# Design review: a nanobody against a metagenomic arylesterase

Target, an arylesterase from a bioreactor metagenome (possibly a single domain): MSDDIRGVVDAMQLKNITLGGHSTGGGIAVRYMARHKEHGVSRLALFAAAAPSLIQRPYFPYGLSKQAVLDIIRGTYEDRPLMLQNFGNMIFHNYVTPGISDWIFTLGLEASSWATAAVANTWLDEEALFGDLETIQVPTLILHGLDDRVCLYPLALAQKKGIKNARLVPFESCGHFLFYDQSERFNKELMQFIEE

Starting nanobody: QVQLVESGGGLVQAGGSLRLSCAASGFTFSRQVMYWYRQAPGKEREWVAAILADGDHAEYADSVKGRFTISRDNAKNTVYLQMNSLKPEDTAVYYCYVQLTEKYWGQGTQVTVSA

Computed backbone of the complex, before any changes:
Amino acid sequence: MSDDIRGVVDAMQLKNITLGGHSTGGGIAVRYMARHKEHGVSRLALFAAAAPSLIQRPYFPYGLSKQAVLDIIRGTYEDRPLMLQNFGNMIFHNYVTPGISDWIFTLGLEASSWATAAVANTWLDEEALFGDLETIQVPTLILHGLDDRVCLYPLALAQKKGIKNARLVPFESCGHFLFYDQSERFNKELMQFIEE
Amino acid sequence: QVQLVESGGGLVQAGGSLRLSCAASGFTFSRQVMYWYRQAPGKEREWVAAILADGDHAEYADSVKGRFTISRDNAKNTVYLQMNSLKPEDTAVYYCYVQLTEKYWGQGTQVTVSA
């Protein structure tokens, strides 16, 4: 996926961009910065990013259990609606209206089980992101909810430790969808960072 | 059963120092991020500091950065908060916190900073 981003940057002749990534997209953005040597990017913004590892490893005690990810892979084939409902309960910290909840659930149903399993397998297999964080030189903004139940907050601490020129802004009483849980603050922090 | 027990609070004059302790049990302490929060009278609980499991990286709220230091002793399952250059605005109940599957809070320890 990071190589596809390079194709867009080159095709559109983008320069001095702010590259942003949420959740798995944050991990892809980190991979892009390392693999393409920050080509075209002057700022990085990570929102509840799945880096350096979504899962616990012997050398990285943070994140979800490996079994939790395997359960997602099994669930997307066995009973995808139930898997999506359970996952939706993890995403939001604050009350969401039934309309928003149903809308997010419906969007999830439109994705294939095969694609969901493929992404989840990358969470199990990818270890390059640990070294990738240390290669990032551009100013980096890290926005992360303290109550994120998908990309646990210690991942943000690990990102801040690994990226030399990073600023971590914790979002209290905020879950995985920080742009929903605290949209005004999220937008303000991001706009201020872009304009610096 | 998860337990977090804070101690070391008290009354101190502005400019003074206190060291809080939180004894933890019921989980693998050495694999978890530990947090300090505080709640001033009439205010919402706010995050103060966090420290990675091996103690090699810590983050602080802007209001305490440079004055407070979080540390841990994994052999004793204890997290500490060294509070220096205390201000009346630091008056609050201080809570030790960990997030596992669920959120776990200590009972809190009162810190009062007199002018």

The site on the target combined a helix bearing Y153, P154, L157, K160 and K161, a strand bearing L168 and P170, and loop residues including P61, Y62, L146, D147, R149 and E172. It offered a hydrophobic patch among charged side chains, which the nanobody met with its three binding loops (CDRs) and framework residue W47.

All structures and changes in binding were computed, and none was checked by experiment. Each variant was compared with the parent sequence, meaning the best design up to that point. Numbering runs sequentially along each chain and follows no antibody scheme.

## 1. E102G

Binder E102, in CDR3, had no lasting contact with the target. Of the parent sequence and the E102G variant, the better predicted binder was the variant, so the mutation was carried forward. Glycine made no lasting contact either, leaving the gain unexplained, although greater loop freedom or the loss of a negative charge may have helped.

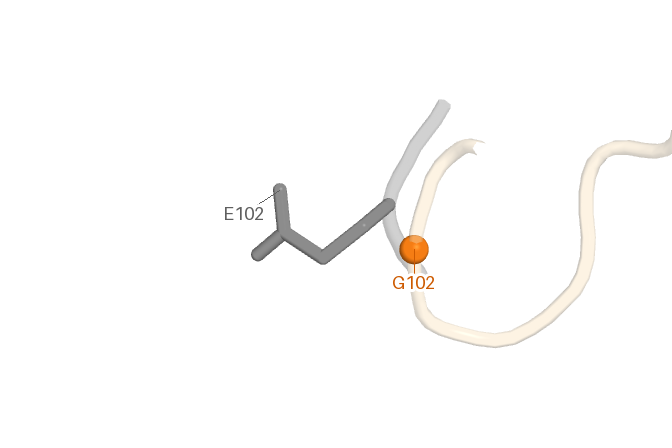
E102G, with no target residue near enough to draw; close-ups show the old side chain in gray, the new one in orange and target residues in blue. Throughout, dashed lines are the polar contacts of just the one model drawn; the text follows the consensus of the predictions, so the two can differ.

## 2. A53E

Binder A53, in CDR2, lay against target Y62 and formed a backbone hydrogen bond with it. For predicted binding, A53E was severely detrimental. The nanobody could no longer be placed reliably, perhaps because a long, charged side chain did not fit so close to the aromatic ring.

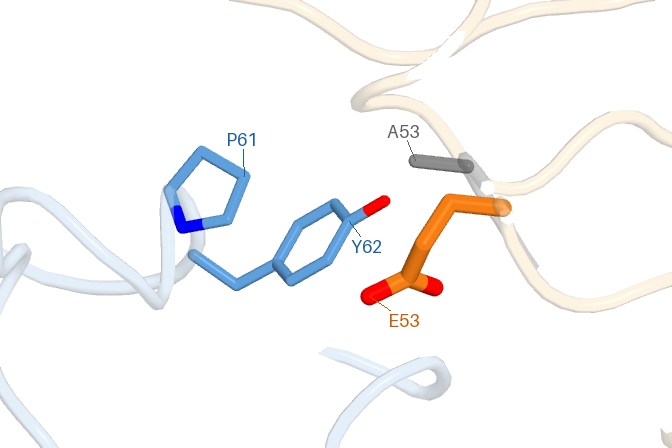
A53E beside target P61 and Y62.

## 3. E59D

Binder E59, in CDR2, touched target L157, K160 and L168 and formed a salt bridge with K160. Given E59D, binding was expected to be greatly diminished. No dependable complex emerged. Aspartate keeps the charge but is one carbon shorter, which suggested that reach mattered here.

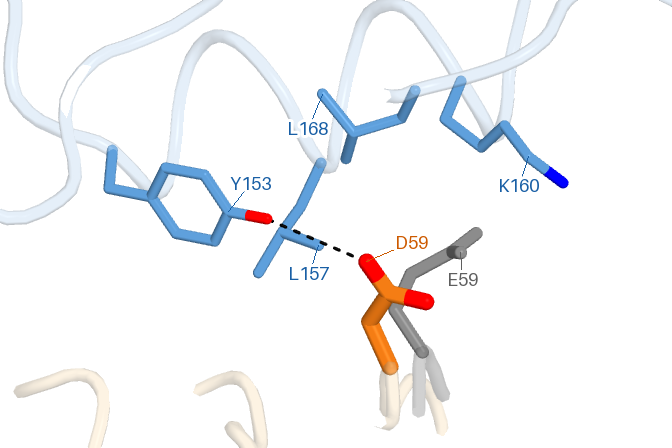
E59D with target Y153, L157, K160 and L168.

## 4. L52Q

Binder L52, in CDR2, rested against target Y62 and L157. The computed consequence of L52Q for complex formation was a large loss. The binding arrangement became uncertain, probably because a polar amide was a poor partner for these largely nonpolar side chains.

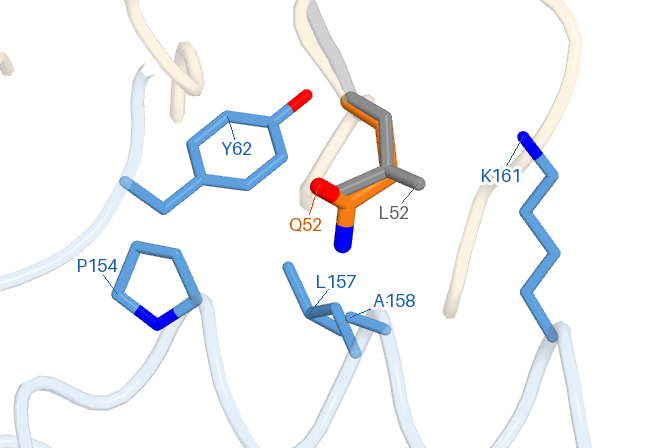
L52Q laid onto the parent's pose, with target Y62, P154, L157, A158 and K161.

## 5. H57F and Y97N

Binder H57, in CDR2, lay along target K160 and K161, while binder Y97, in CDR3, had no persistent contact. H57F and Y97N were evaluated together, and the result was a tighter predicted binder than the parent sequence. Both were carried forward.

F57 touched the same lysines, N97 remained out of contact, and binder E59 lost its contact with target L168. Phenylalanine may have suited the lysines' hydrocarbon stems, but this variant alone could not apportion the credit.

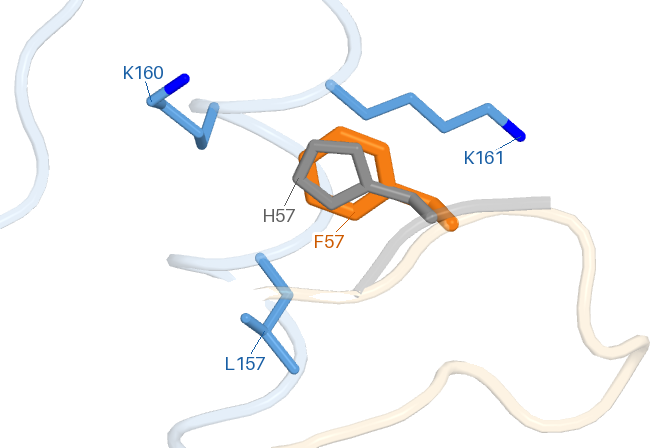
H57F with target L157, K160 and K161.

## 6. D56Y and E59S

In CDR2, binder D56 formed a salt bridge with target K161, and binder E59 paired with target K160 while touching L157. Between the parent sequence and this double variant, the predictions favored the parent by far. The variant had no well-defined placement. Losing the acidic partners of the lysines was a plausible cause, though the two mutations could not be separated.

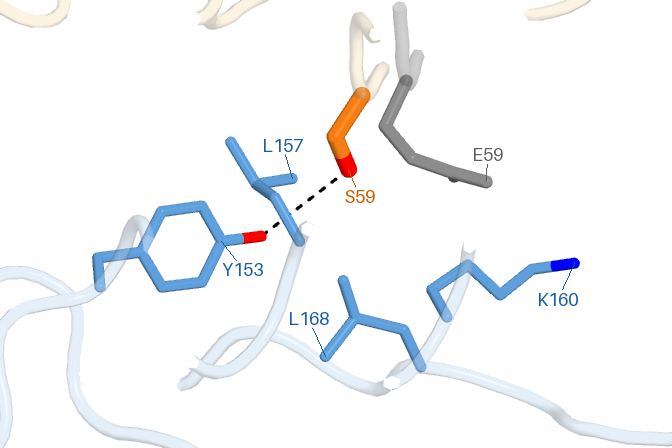
E59S with target Y153, L157, K160 and L168.

## 7. Q99D

Binder Q99, in CDR3, only grazed target L146 and D147. As far as modelled binding went, Q99D was beneficial, and it joined the parent sequence. D99 formed a salt bridge with target R149, so the gain likely came from turning a marginal contact into a complementary charge pair.

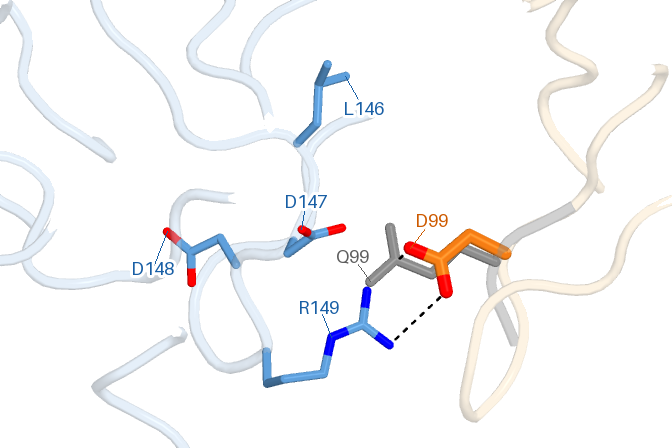
Q99D beside target L146, D147, D148 and R149.

## 8. F57H

Binder F57 lay against target K160 and K161, and F57H restored the starting residue. With this reversion, much weaker binding was expected. Histidine touched the same lysines, so the contacts alone did not explain the loss. The variant did isolate position 57, supporting a contribution from phenylalanine, whose less polar ring may have covered the lysine stems better.

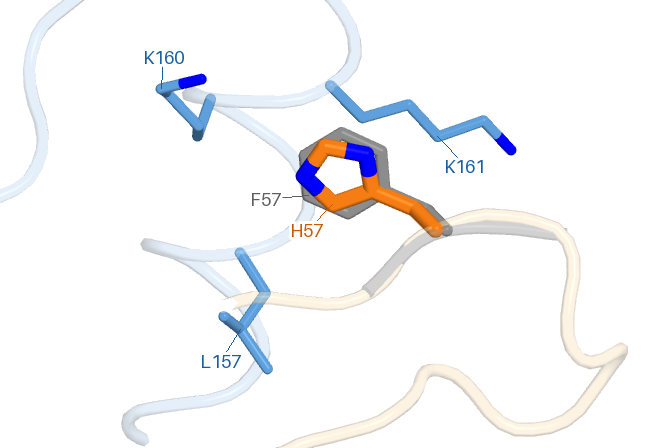
F57H with target L157, K160 and K161.

## 9. A50I and L52V

In CDR2, binder A50 touched target L157, and binder L52 touched target Y62 and L157. The predicted effect of A50I with L52V was a steep loss of binding. No trustworthy placement was found. Both replacements were hydrophobic, so shape was the likelier problem: isoleucine might have crowded L157, or valine might have fallen short of its partners.

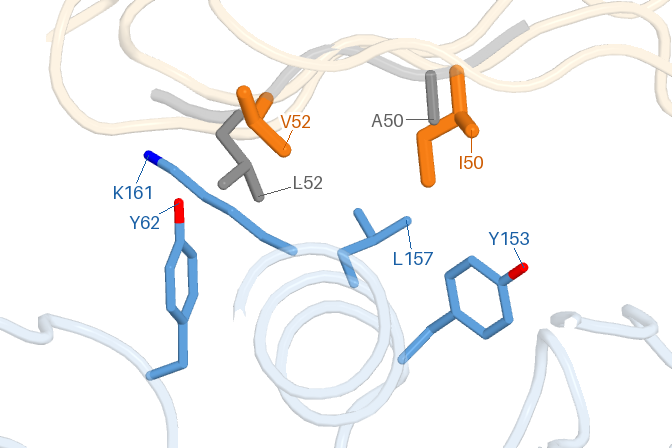
A50I and L52V with target Y62, Y153, L157 and K161.

## 10. T101L

Binder T101, in CDR3, brushed target R149. When T101L was evaluated, the variant was predicted to bind about as tightly as the parent sequence, which was retained. L101 settled against target L152, but this new hydrophobic contact apparently brought no net advantage.

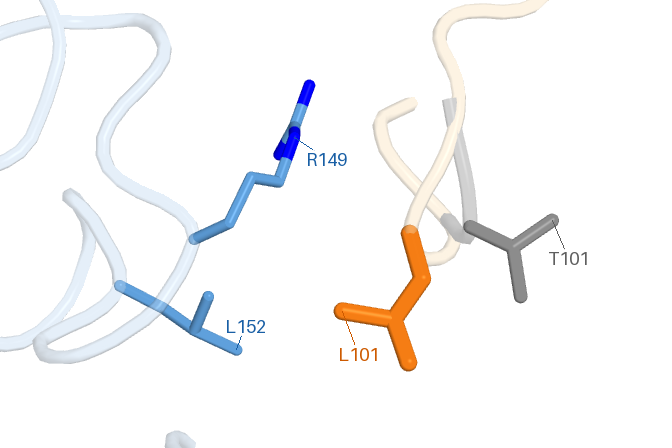
T101L near target R149 and L152.

## 11. K103L

Binder K103, in CDR3, formed a salt bridge with target D147. Of the parent sequence and the K103L variant, the parent was much the better modelled binder. Leucine made only glancing contact with D147, and leaving that carboxylate without its positive partner probably accounted for the loss.

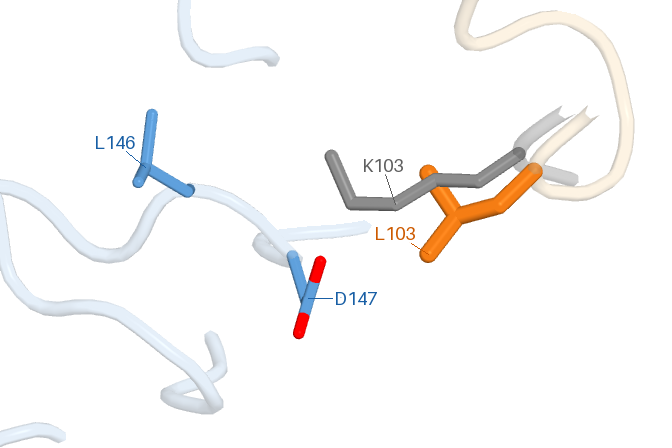
K103L beside target L146 and D147.

## 12. L52Y

This mutation put an aromatic ring where binder L52 met target Y62 and L157. In terms of computed binding, L52Y was highly detrimental. The nanobody adopted a different pose, with Y52 against target Y153 and P154. Tyrosine was perhaps too bulky for the space leucine had occupied.

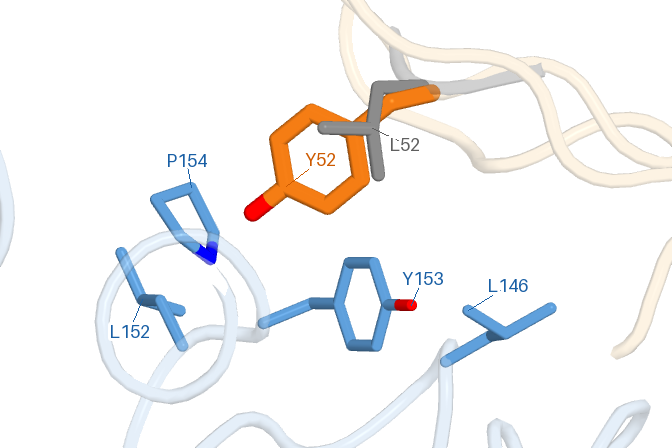
L52Y, with the parent laid onto the variant's pose, near target L146, L152, Y153 and P154.

## 13. Y35W

Binder Y35, in CDR1, leaned on target Y153. Given Y35W, binding was expected to fall sharply. W35 kept that contact and also reached target L146, but binder E59 lost its close packing against target K160. The larger ring may have shifted the interface, gaining surface locally at a cost elsewhere.

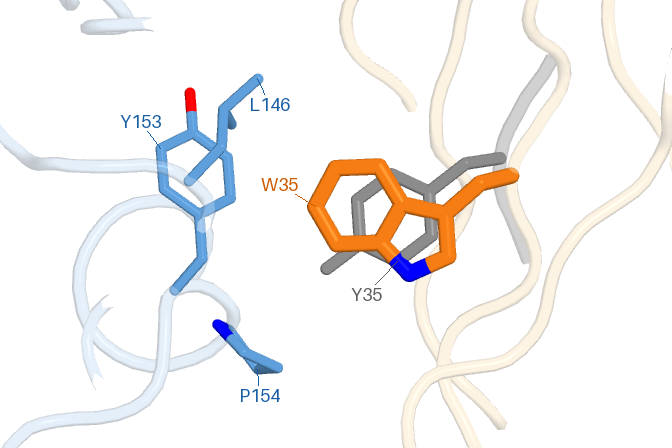
Y35W with target L146, Y153 and P154.

## 14. V33M

Binder V33, in CDR1, nestled among target Y62, P154 and L157. The modelled consequence of V33M for complex formation was a large loss. M33 exchanged target Y62 for Y153 while keeping P154 and L157. Binder F57 gained target L157, and binder E59 gained target L168 but lost both its packing and its salt bridge with K160. The longer side chain probably displaced CDR2 enough to break that pairing.

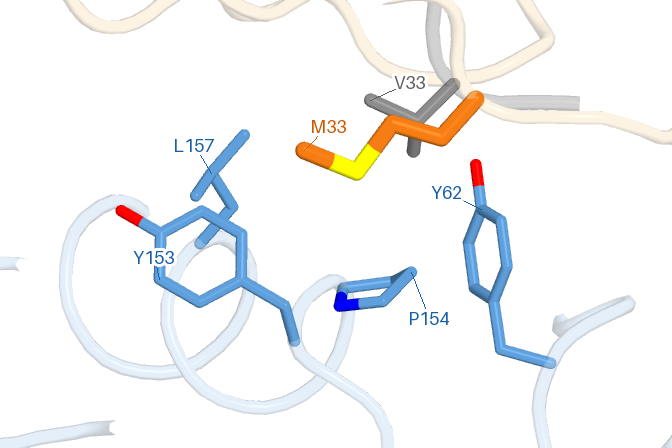
V33M with target Y62, Y153, P154 and L157.

## 15. Y35R

Here arginine replaced binder Y35, the aromatic neighbor of target Y153. On evaluation, Y35R gave a far looser predicted binder than the parent sequence. Its position on the target was unresolved. A flexible, charged side chain was presumably a poor substitute for the tyrosine ring.

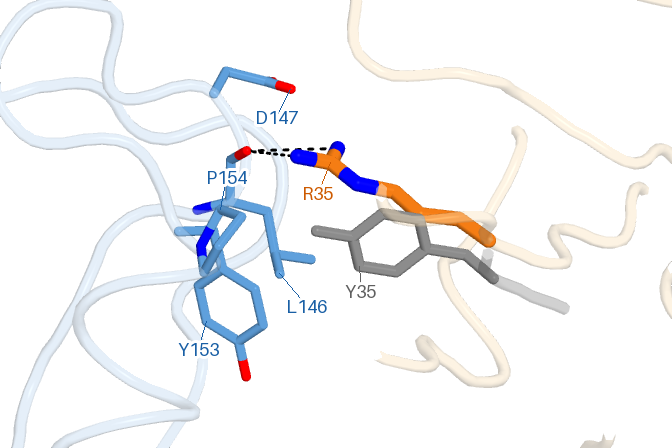
Y35R with target L146, D147, Y153 and P154.

## 16. L52S

Serine took the place of binder L52, next to target Y62 and L157. Between the L52S variant and the parent sequence, the stronger predicted binder by a wide margin was the parent. No convincing complex was obtained. Small, polar serine likely left the hydrophobic patch uncovered, and the variants at this position together pointed to a need for both leucine's shape and its nonpolar character.

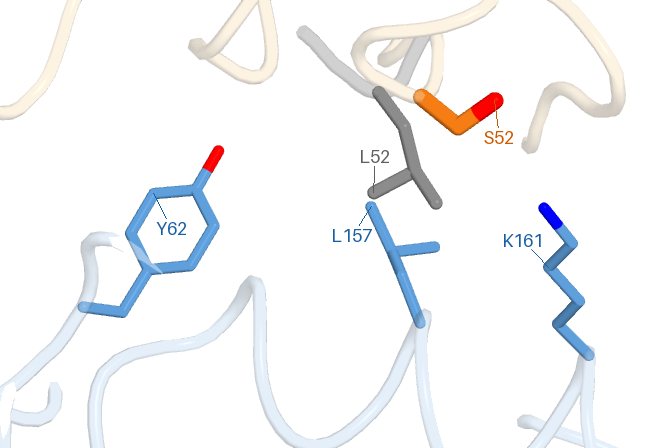
L52S with target Y62, L157 and K161.

## 17. V33Q

This mutation introduced an amide where binder V33 touched target Y62, P154 and L157. For predicted binding, V33Q was strongly detrimental. Q33 contacted target D147 instead, binder F57 gained target L157, and binder E59 lost its packing and salt bridge with target K160. Methionine had broken the same pairing, suggesting that extra length was a problem regardless of polarity.

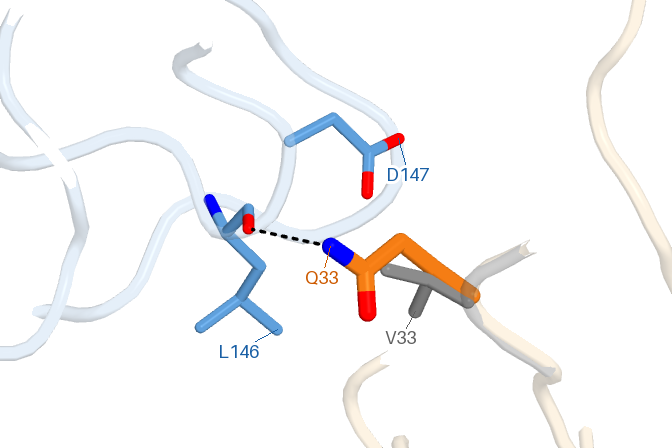
V33Q, with the parent laid onto the variant's pose, near target L146 and D147.

## 18. E59G and G102N

Binder E59 touched target L157 and paired with K160, while binder G102 by now skimmed target R149. With E59G and G102N, binding was expected to be much reduced. The model reached no reliable binding geometry. Loss of the glutamate would fit the other results at position 59, but a cost from G102N could not be excluded.

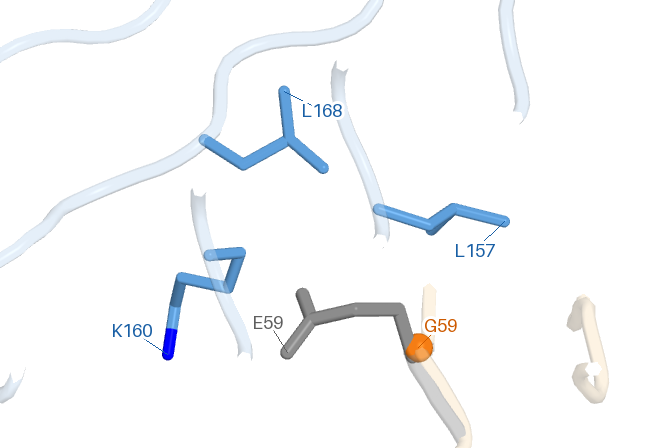
E59G laid onto the parent's pose, with target L157, K160 and L168.

## The best design and what the target favored

The best design carried E102G, H57F, Y97N and Q99D. It was predicted to bind far better than the starting nanobody, and its interface was modelled with confidence.

Final sequence: QVQLVESGGGLVQAGGSLRLSCAASGFTFSRQVMYWYRQAPGKEREWVAAILADGDFAEYADSVKGRFTISRDNAKNTVYLQMNSLKPEDTAVYYCNVDLTGKYWGQGTQVTVSA

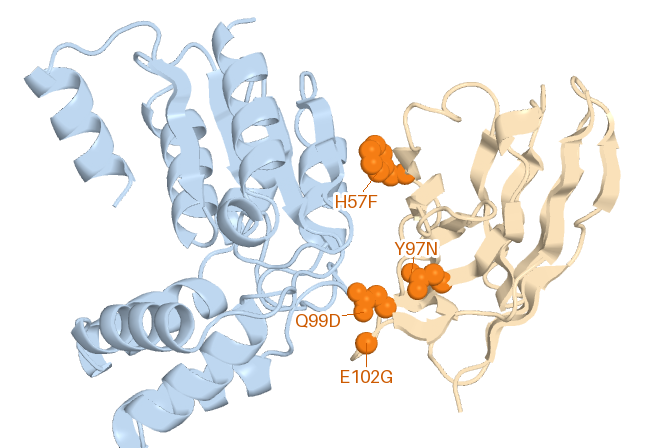
The whole final complex, with the target in pale blue, the binder in pale orange and side chains that differ from the start as orange spheres.

The predictions favored a closely fitted hydrophobic center: compact binder V33 and aliphatic L52 over the patch formed by target Y62, P154 and L157, with binder Y35 against target Y153. They also favored small side chains at binder A53 and, less certainly, A50, which was changed only alongside L52. Binder R31 touched target P61, and binder W47 touched target L146, P170 and E172, but neither was varied.

Around that center, the predictions favored complementary charges: binder E59 with target K160, binder D99 with target R149, and binder K103 with target D147. Binder D56 paired with target K161, although it was never tested alone. Binder position 59 appeared to need glutamate's full length, and position 57 did better with phenylalanine than histidine against the lysines. Glycine was preferred to glutamate at binder position 102, while 101 accepted either threonine or leucine.

The predictions argued against longer side chains at binder position 33, tryptophan or arginine at 35, polar or bulky replacements at 52, glutamate at 53, and shortening or removing the salt-bridge partners. New contacts did not make up for disturbing the fit between binder E59 and target K160.